Mutating a minibinder against ribosomal RNA small subunit methyltransferase A

The target is ribosomal RNA small subunit methyltransferase A from Alkaliphilus metalliredigens.

Target sequence: MDKIVSPSKTKAIVEKYKFRFSKSLGQNFLIDQNILEDIVDGADIQPDDCVIEIGPGIGTLTQFIAEKAHKVVAIEIDRNLIPILKHTLADYQNVEVINQDVLKVDLHQLIADKFEGKPVKVIANLPYYVTTPIVMRFLEEKVPVDSLVIMIQKEVAVRMQAGPGTKDYGALSIAVQYYCNPEILLKVPPSVFIPQPKVESIVIKLQVYPEPKVKVERDDLMFALVKDAFGKRRKTLLNALSSGLLQLSKEIVRESLEAANIDENRRGETLTIEEYATLTKEVAARQ

Starting binder sequence: MTKREELEERLGNVIEQLKKIIFYVDFEEWTAKFIKIAEKAYSLIVEIALNTPLDAPEEEIEKYIERAEKIIEEFEKEKEKARQ

Modelled complex:
Amino acid sequence: MDKIVSPSKTKAIVEKYKFRFSKSLGQNFLIDQNILEDIVDGADIQPDDCVIEIGPGIGTLTQFIAEKAHKVVAIEIDRNLIPILKHTLADYQNVEVINQDVLKVDLHQLIADKFEGKPVKVIANLPYYVTTPIVMRFLEEKVPVDSLVIMIQKEVAVRMQAGPGTKDYGALSIAVQYYCNPEILLKVPPSVFIPQPKVESIVIKLQVYPEPKVKVERDDLMFALVKDAFGKRRKTLLNALSSGLLQLSKEIVRESLEAANIDENRRGETLTIEEYATLTKEVAARQ
Amino acid sequence: MTKREELEERLGNVIEQLKKIIFYVDFEEWTAKFIKIAEKAYSLIVEIALNTPLDAPEEEIEKYIERAEKIIEEFEKEKEKARQ
């Protein structure tokens, strides 16, 4: 099938399959070839690369990925898009479509079964309500991918890049920057989608480090500390960490902060990744 | 607008409310109670996405709407309780 990236071709396919834009899962279909080409170029797909695409929609971006990649596995949760994808991707022999919730897929097993030990890249157009859990799954489970190129809401992208002491700094900022180097590739205006989203989108590249930014033996504990530190916005570190899900005593928290050379009256939003790593070591020594 | 189209619009509206609950819990509040509510919301969206064809019976759509409304009500009660 010829490339479908255009307003008229996209509308024709949606009408043919009676798919309704406003109905359920909030799919916005990209209709601008220049934006699509910039996304694919930013992913830097080499001939041996395999690609996991999350949320292919009607296959618009998938058609361009399939011409560059060794193999593509596209994961689509909406069963009503599957007949459309079978049609739009019929001419691409290196594409497999899976109707599944990506959060339920065994991503390690998928990569082992499908990709022959070749390099893996992720490309995704993520709806706002699942961006964090999907990204965090790839990063926290250490899924062996080289990079993620994701199209997301501007607000989420700002949180991924935020530094310490800013209002947007949080658990997502730390997790992303611990595992990968975020780079904004382009801003995407609402007018290049149908239906138009209410907010501007950003394409961001997460270049996964070969090793995390800092060495942390108990990174599970570090992220639990981060979650507790940000769980109460206005609390000091002492109070946030002693009243959180880890159930640490104030005595252990105070001793750990002192040993880490961190003032207990600071707020969690001021700590760097390096400070969280040091604190994690001291807390782990006292469990 | 047909009855079917009205039901589908109502379903879309409650799904959007479920998405807002998930986003709120993810970025604003992640206590054990809110996390459980967000999990119910996500699970229902997934069930609809994976299992419900475009021509599903109206009764099935009505049941999804009722299930979504219960989750939304539970969320609103917990928000009100947390303010007290």
């Amino acid at each position: 099938m010829d490339k479908i990236v255009s307003p008229s071709k996209t509308k024709a396919i949606v009408e043919k399959y009676k798919f309704r834009f406003s109905k359920s899962l909030g799919q916005n279909f990209l209709i601008d070839q220049n934006i699509l080409e910039d996304i694919v170029d930013g992913a830097d797909i080499q001939p041996d690369d395999c690609v996991i695409e999350i949320g292919p929609g009607i296959g618009t971006l998938t058609q361009f990925i399939a011409e560059k990649a060794h193999k593509v596995v596209a994961i689509e949760i909406d069963r009503n898009l599957i007949p459309i994808l079978k049609h739009t991707l019929a001419d691409y022999q290196n594409v497999e479509v899976i109707n599944q919730d990506v959060l339920k897929v065994d991503l390690h097993q998928l990569i082992a079964d499908k990709f022959e030990g070749k390099p893996v890249k992720v490309i995704a157009n993520l709806p706002y309500y699942v961006t964090t859990p999907i990204v965090m799954r790839f990063l926290e489970e250490k899924v062996p991918v080289d990079s993620l190129v994701i199209m997301i809401q501007k607000e989420v992208a700002v949180r991924m890049q935020a530094g310490p002491g800013t209002k947007d700094y949080g658990a997502l900022s730390i997790a992303v920057q611990y595992y990968c180097n975020p780079e904004i590739l382009l801003k995407v205006p609402p007018s290049v989608f149908i239906p138009q989203p209410k907010v501007e989108s950003i394409v961001i590249k997460l270049q996964v480090y070969p090793e995390p930014k800092v060495k942390v033996e108990r990174d599970d504990l570090m992220f639990a500390l981060v979650k507790d530190a940000f769980g109460k916005r206005r609390k000091t570190l002492l109070n946030a960490l002693s009243s959180g899900l880890l159930q640490l005593s104030k005595e252990i928290v105070r001793e750990s902060l002192e040993a880490a050379n961190i003032d207990e009256n600071r707020r969690g939003e001021t700590l760097t990744i390096e400070e969280y790593a040091t604190l994690t070591k001291e807390v782990a020594a006292r469990q | 607008m047909t009855k079917r189209e009205e039901l589908e619009e109502r379903l879309g509206n409650v799904i959007e409310q479920l998405k807002k609950i998930i986003f709120y819990v993810d970025f604003e509040e992640w206590t054990a109670k809110f996390i459980k509510i967000a999990e119910k919301a996500y699970s229902l969206i997934v069930e609809i996405a994976l299992n419900t064809p475009l021509d599903a019976p109206e009764e099935e759509i009505e049941k999804y709407i009722e299930r979504a409304e219960k989750i939304i009500e539970e969320f609103e009660k917990e928000k009100e309780k947390a303010r007290q």

Every structure and binding effect described here is computed, and none is measured.

Round 1. The first parent sequence, meaning the best design so far, is the starting binder. The mutations are E8H+L50A. In binder helix 1, Glu8 forms a salt bridge with target Arg20 and lies against Lys23; in helix 2, Leu50 rests on target Ile77, Asn99 and Gln100. Judged against the parent sequence, the pair confers greatly diminished predicted binding. The variant cannot be placed reliably on the target. The lost charge, the lost bulk or both may be responsible.

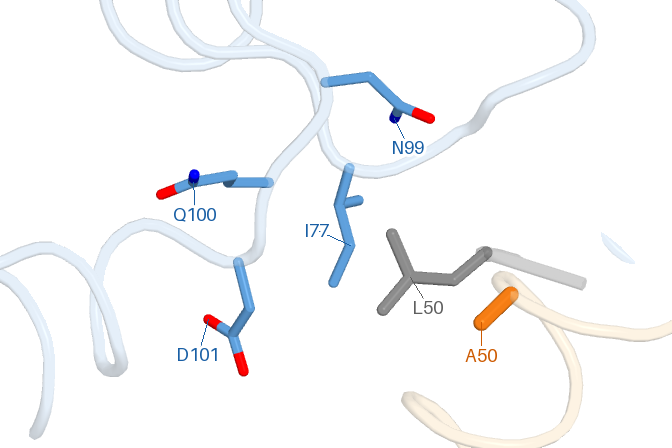
L50A beside target Ile77, Asn99, Gln100 and Asp101, with the old side chain in gray, the new one in orange and target residues in blue. Only one of the repeated predictions is pictured each time, with dashes for its possible hydrogen bonds; the text goes by what most predictions agree on, which may be fewer bonds.

Round 2. L50S changes only the leucine that covers target Ile77, Asn99 and Gln100. The variant is predicted to be a much weaker binder than the parent sequence. Ser50 merely grazes target Arg79, and helix 1 loses its hydrogen bonds from Glu16 to target Tyr128 and from Lys19 to the target Leu25 backbone. Serine is probably too short to reach Ile77, and the damage appears to spread across the interface.

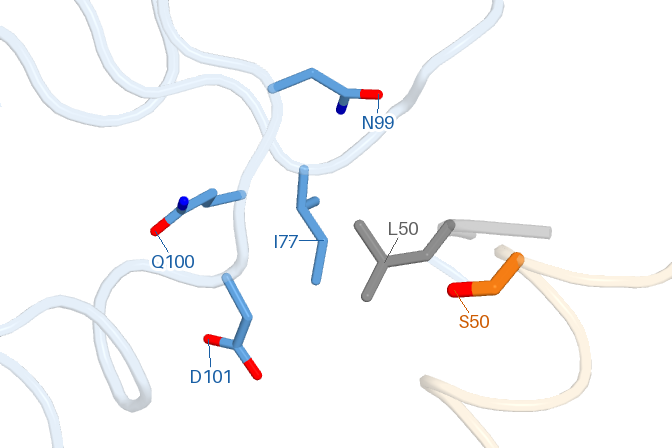
L50S with target Ile77, Asn99, Gln100 and Asp101.

Round 3. The mutations are D26N+I45A. Asp26, in helix 1, hydrogen-bonds to target Thr132, and Ile45, in helix 2, leans on target Tyr129. Upon these changes, the complex is predicted to form far less readily, and its geometry is uncertain. Asparagine can still hydrogen-bond, whereas alanine gives up most of the hydrophobic surface facing Tyr129. That makes I45A a suspect, though the effects are not separated.

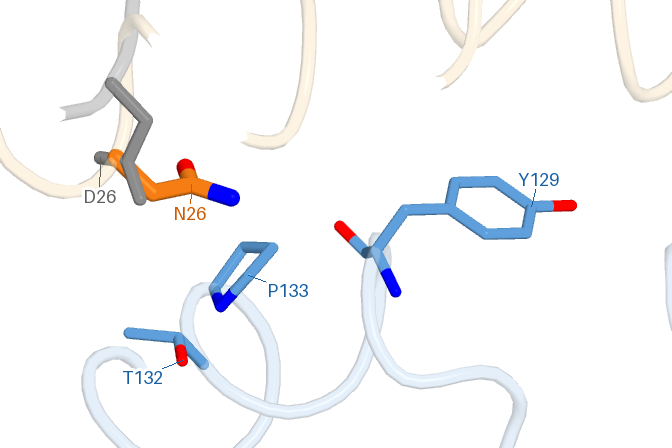
D26N with target Tyr129, Thr132 and Pro133.

Round 4. In E28T+I45H+L54V, the parent's Glu28 only brushes target Arg159, Ile45 meets Tyr129, and the loop residue Leu54 holds target Asn80 by close contact and a backbone hydrogen bond. Relative to the parent sequence, the set sharply diminishes predicted binding. No dependable complex emerges. A polar ring at 45 or a shorter, branched residue at 54 could each disturb the fit.

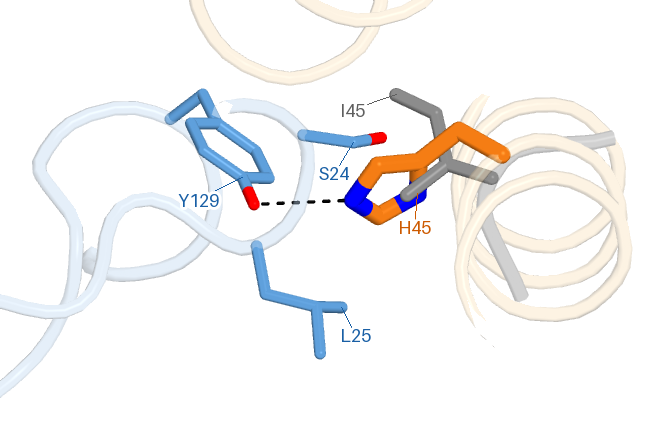
I45H with target Ser24, Leu25 and Tyr129.

Round 5. D26E+T52L alters Asp26, the hydrogen-bond partner of target Thr132, and the loop residue Thr52, which skims target Arg79 and Asn80. This variant is predicted to be a stronger binder than the parent sequence, and it becomes the new parent. Glu26 touches Thr132 without the hydrogen bond, Leu52 makes a backbone hydrogen bond to target Asn80, and Leu54 now reaches target Phe19. The loop may be better seated, but neither mutation can take the credit alone.

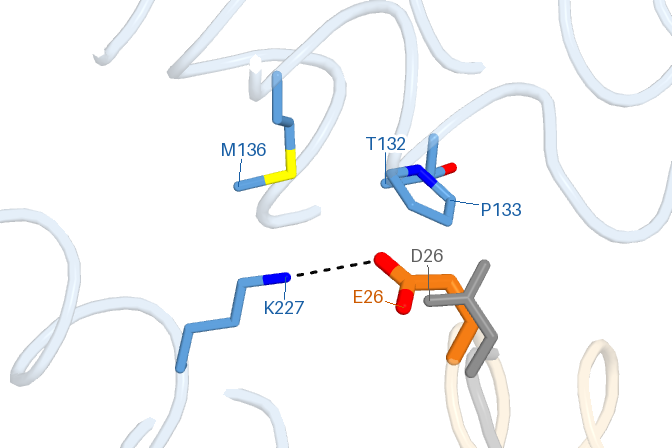
D26E with target Thr132, Pro133, Met136 and Lys227.

Round 6. Next comes E8D+I48P. In this parent, Glu8 forms salt bridges with target Arg20 and Lys23, while Ile48 in helix 2 has only a glancing contact with target Leu25. With these mutations, the modelled complex forms much less readily. Its arrangement is unresolved. Proline lacks the amide hydrogen that a helix needs and may distort helix 2; aspartate keeps the charge at 8 but shortens its reach.

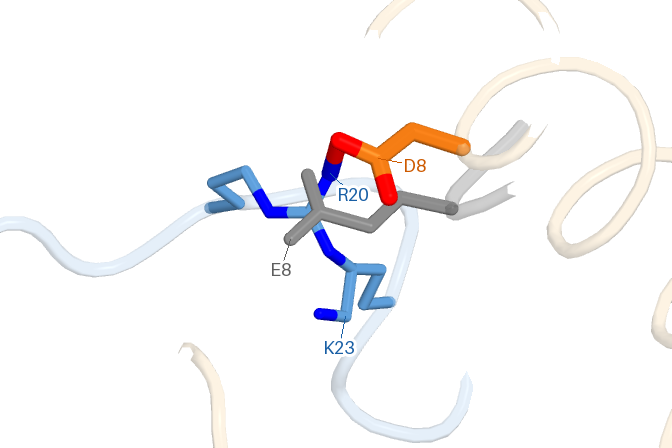
E8D with target Arg20 and Lys23.

Round 7. L50Q replaces the leucine lying on target Ile77 and Asn99. Judged against the parent sequence, it confers essentially no change in predicted binding, and it is not kept. Gln50 hydrogen-bonds to the Ile77 backbone, while binder Asn51 loses its backbone hydrogen bond to target Arg79. Unlike serine, glutamine seems long enough to exchange hydrophobic contact for a polar one of similar value.

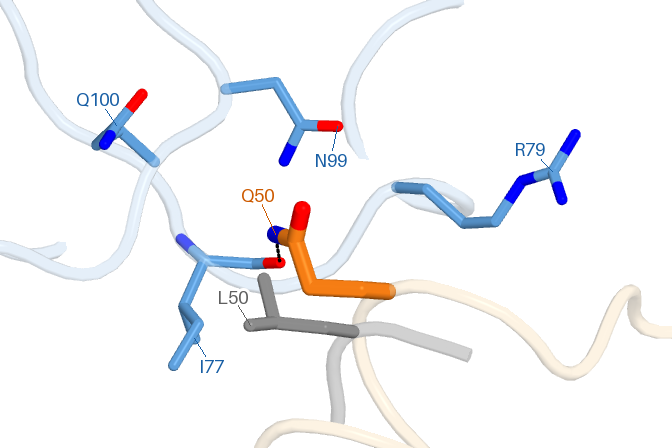
L50Q with target Ile77, Arg79, Asn99 and Gln100.

Round 8. L54P changes a loop residue that touches target Phe19, Lys23 and Asn80 and hydrogen-bonds to Lys23 and Asn80 through its backbone. The variant is expected to bind far more weakly than the parent sequence. Pro54 retains only contact with Asn80, and the backbone bond from binder Leu52 to Asn80 also disappears. Proline's rigid ring and missing amide hydrogen probably prevent the loop from presenting its backbone to the target.

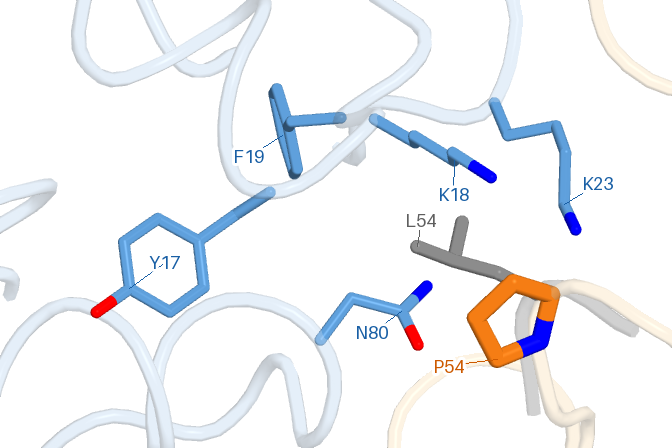
L54P with target Tyr17, Lys18, Phe19, Lys23 and Asn80.

Round 9. G12Y+I45M alters Gly12 in helix 1, which just reaches target Ser22, and Ile45, which sits against target Tyr129. Upon these mutations, the complex is predicted to form much less readily. Tyr12 meets target Lys23 and Ser24, and Met45 still touches Tyr129. However, binder Ile15 leaves target Leu25, and the hydrogen bonds from Glu16 to Tyr128 and from Lys19 to Leu25 vanish. The bulky tyrosine may lever helix 1 away, although methionine could contribute.

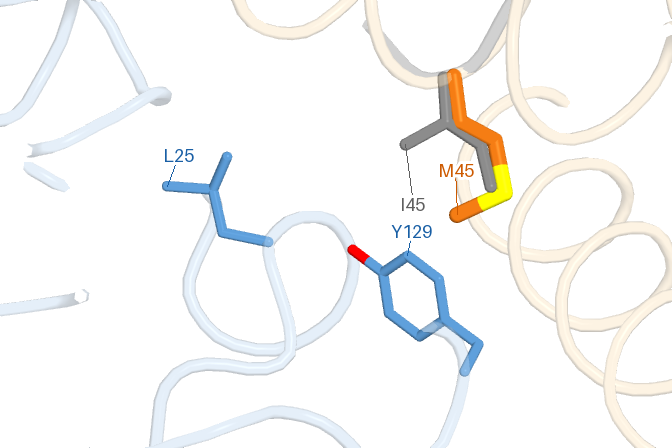
I45M with target Leu25 and Tyr129.

Round 10. The mutations are E16R+L50M+P53S. Glu16 hydrogen-bonds to target Tyr128, Leu50 covers target Ile77 and Asn99, and Pro53 sits at the fringe of target Arg79 and Asn80. Compared with the parent sequence, the set confers diminished predicted binding. Arg16 scarcely reaches Tyr128, Ser53 makes only faint contacts, and binder Phe23 parts from target Glu155. Since Met50 keeps leucine's contacts and adds target Gln100, the lost hydrogen bond at 16 is a plausible but unproven cause.

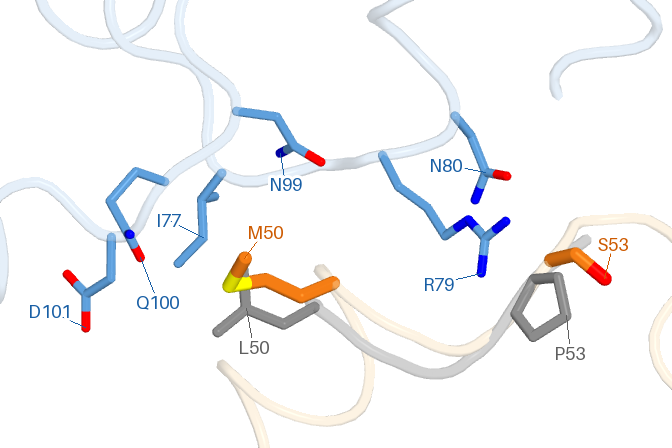
L50M+P53S with target Ile77, Arg79, Asn80, Asn99, Gln100 and Asp101.

Round 11. L54Q returns to the loop leucine that meets target Phe19, Lys23 and Asn80. The variant is about the same as the parent sequence in predicted binding, so the parent stays. Gln54 preserves the backbone bonds to Lys23 and Asn80 and trades contact with Phe19 for hydrogen bonds to the backbone of target Lys18 and Arg20. Taken with L54P, this suggests that the backbone bonds matter more here than a hydrophobic side chain.

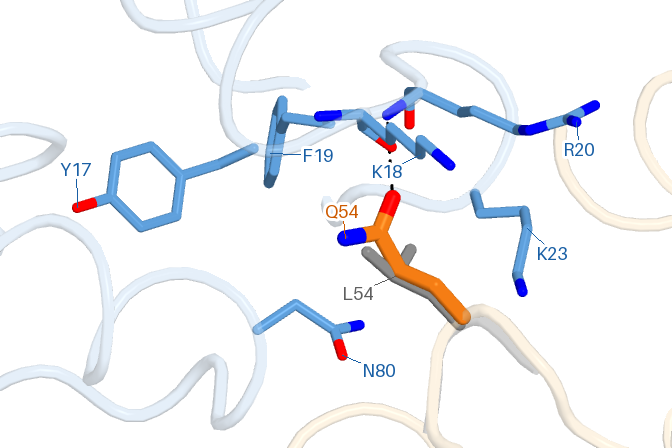
L54Q with target Tyr17, Lys18, Phe19, Arg20, Lys23 and Asn80.

Round 12. In A32S+Y42I+L52Y, the parent's Ala32 has no lasting target contact, and Leu52 bonds to target Asn80 through its backbone. Tyr42, in helix 2, hydrogen-bonds to target Asp101 and nestles among Leu103, Tyr129 and Val130. With these changes, the complex is expected to form far less readily, and no trustworthy structure results. Isoleucine has neither tyrosine's hydroxyl nor its broad ring, so Y42I is the likeliest cause, though it is not tested alone.

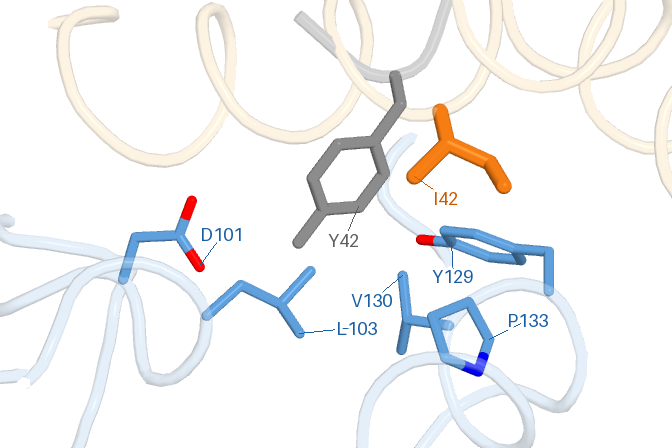
Y42I with target Asp101, Leu103, Tyr129, Val130 and Pro133.

Round 13. I45Q+P53D changes Ile45, against target Tyr129, and Pro53, at the edge of target Arg79 and Asn80. Judged against the parent sequence, the pair greatly reduces predicted binding. The binder's position is left uncertain. Glutamine may suit the aromatic ring poorly, and removing proline may loosen the loop. Variants with alanine, histidine, methionine or glutamine at 45 all fare badly, but each carries other mutations.

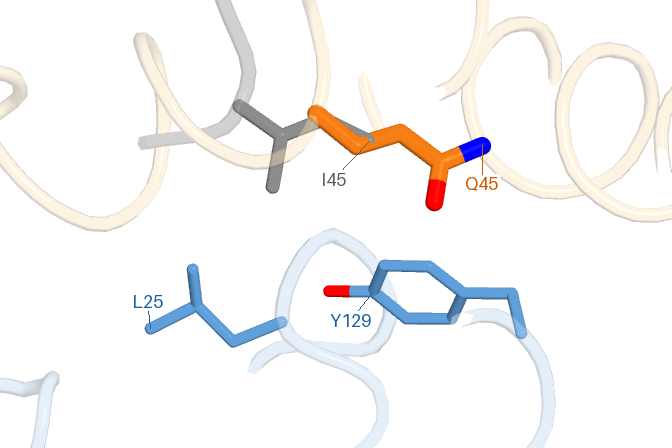
I45Q with target Leu25 and Tyr129.

Round 14. The mutations are F27Y+L50I+P53R. Phe27, in helix 1, lies against target Arg159 and Leu172, Leu50 against target Ile77 and Asn99, and Pro53 near target Arg79 and Asn80. The variant is predicted to be a far weaker binder than the parent sequence. With no reliable complex, the reasons are tentative: Arg53 may repel Arg79, isoleucine branches closer to the backbone than leucine, and Tyr27 adds a hydroxyl that needs room.

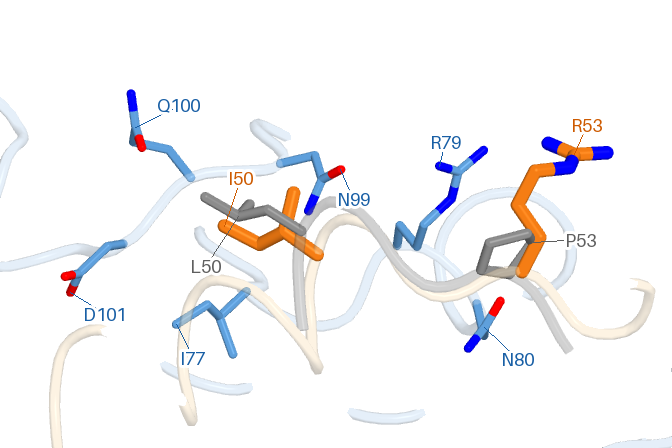
L50I+P53R laid onto the parent's pose, with target Ile77, Arg79, Asn80, Asn99, Gln100 and Asp101.

Round 15. T31G+I35R+L50Q alters Thr31, in the loop between helices 1 and 2, and Ile35, in helix 2, neither of which steadily touches the target, along with Leu50 on target Ile77 and Asn99. Upon these mutations, the complex is predicted to form more readily, and the variant becomes the parent sequence. Gln50 again bonds to the Ile77 backbone. Binder Lys19 gains hydrogen bonds to the backbone of target Lys23 and Ser24, while Ile15, Phe27 and Trp30 give up contacts with target Leu25, Leu172 and Lys227, respectively. Because L50Q alone is neutral, the gain probably involves Gly31 or Arg35. Neither makes steady contact, so they may act by adjusting the helices.

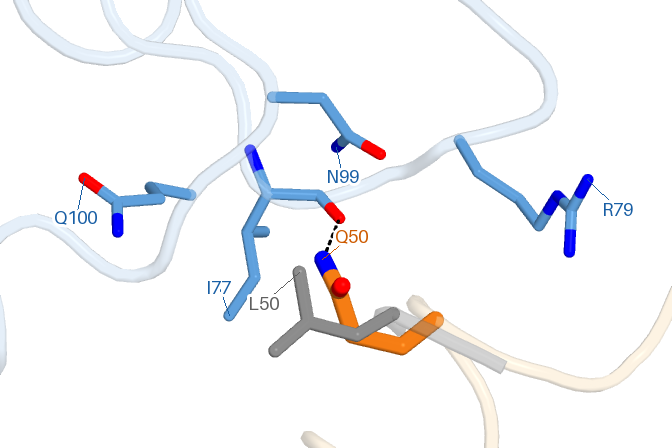
L50Q with target Ile77, Arg79, Asn99 and Gln100.

Round 16. I21M changes a helix 1 residue with no persistent target contact. Against the parent sequence, it confers improved predicted binding and is carried forward. Met21 also stays off the target, and binder Lys19 loses its bond to the target Lys23 backbone. The contacts do not explain this gain.

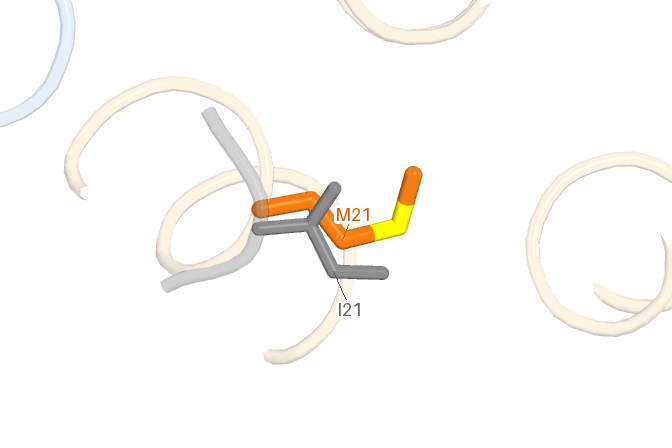
I21M, with no target residue close enough to be drawn.

Round 17. E29M replaces a loop glutamate that lightly touches target Ala171. The variant is essentially no different from the parent sequence in predicted binding and is not kept. Met29 settles against Ala171, but this small hydrophobic contact apparently adds little.

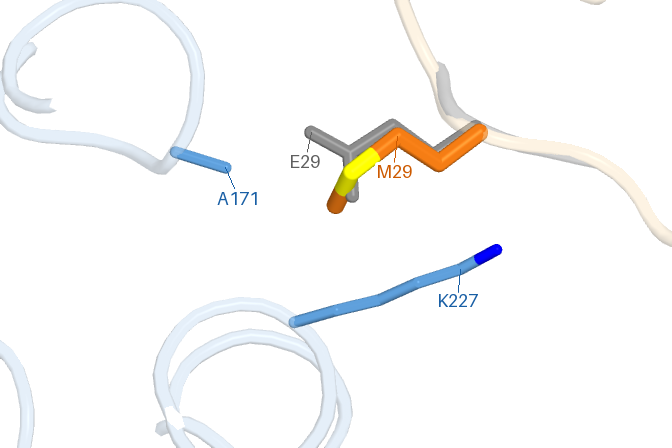
E29M with target Ala171 and Lys227.

The best design overall is that of round 16, carrying I21M+D26E+T31G+I35R+L50Q+T52L. Its modelled interface is confident, and it is predicted to bind far better than the starting binder.

Final binder sequence: MTKREELEERLGNVIEQLKKMIFYVEFEEWGAKFRKIAEKAYSLIVEIAQNLPLDAPEEEIEKYIERAEKIIEEFEKEKEKARQ

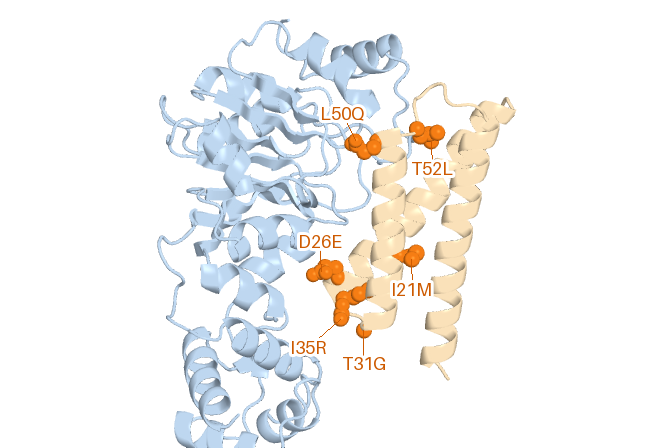
The whole final complex, with the target in pale blue, the binder in pale orange and side chains that differ from the start as orange spheres.

The predictions favor a binder that surrounds target Tyr129 with hydrophobic surface, supplied here by Ile22, Phe23, Tyr42, Ile45 and the stem of Lys19. Tyrosine at 42 also hydrogen-bonds to target Asp101, and Phe23 and Phe27 extend the interface over target Glu155 and Val156, with Phe27 reaching Arg159. Along helix 1, the favored designs keep glutamate at 8 for target Arg20, glutamate at 16 for Tyr128, and lysine at 19 for the backbone of Ser24 and Leu25. Position 50 takes leucine or glutamine to reach target Ile77. The following loop should offer its backbone at 52 and 54 to target Asn80, with leucine or glutamine serving at 54.

The clearest changes to avoid, according to the predictions, are serine at 50 and proline at 54, each tested alone. Evidence from combined mutations also argues, less firmly, against bulk at 12, arginine at 16, proline at 48, and replacing Glu8, Tyr42, Ile45 or Pro53.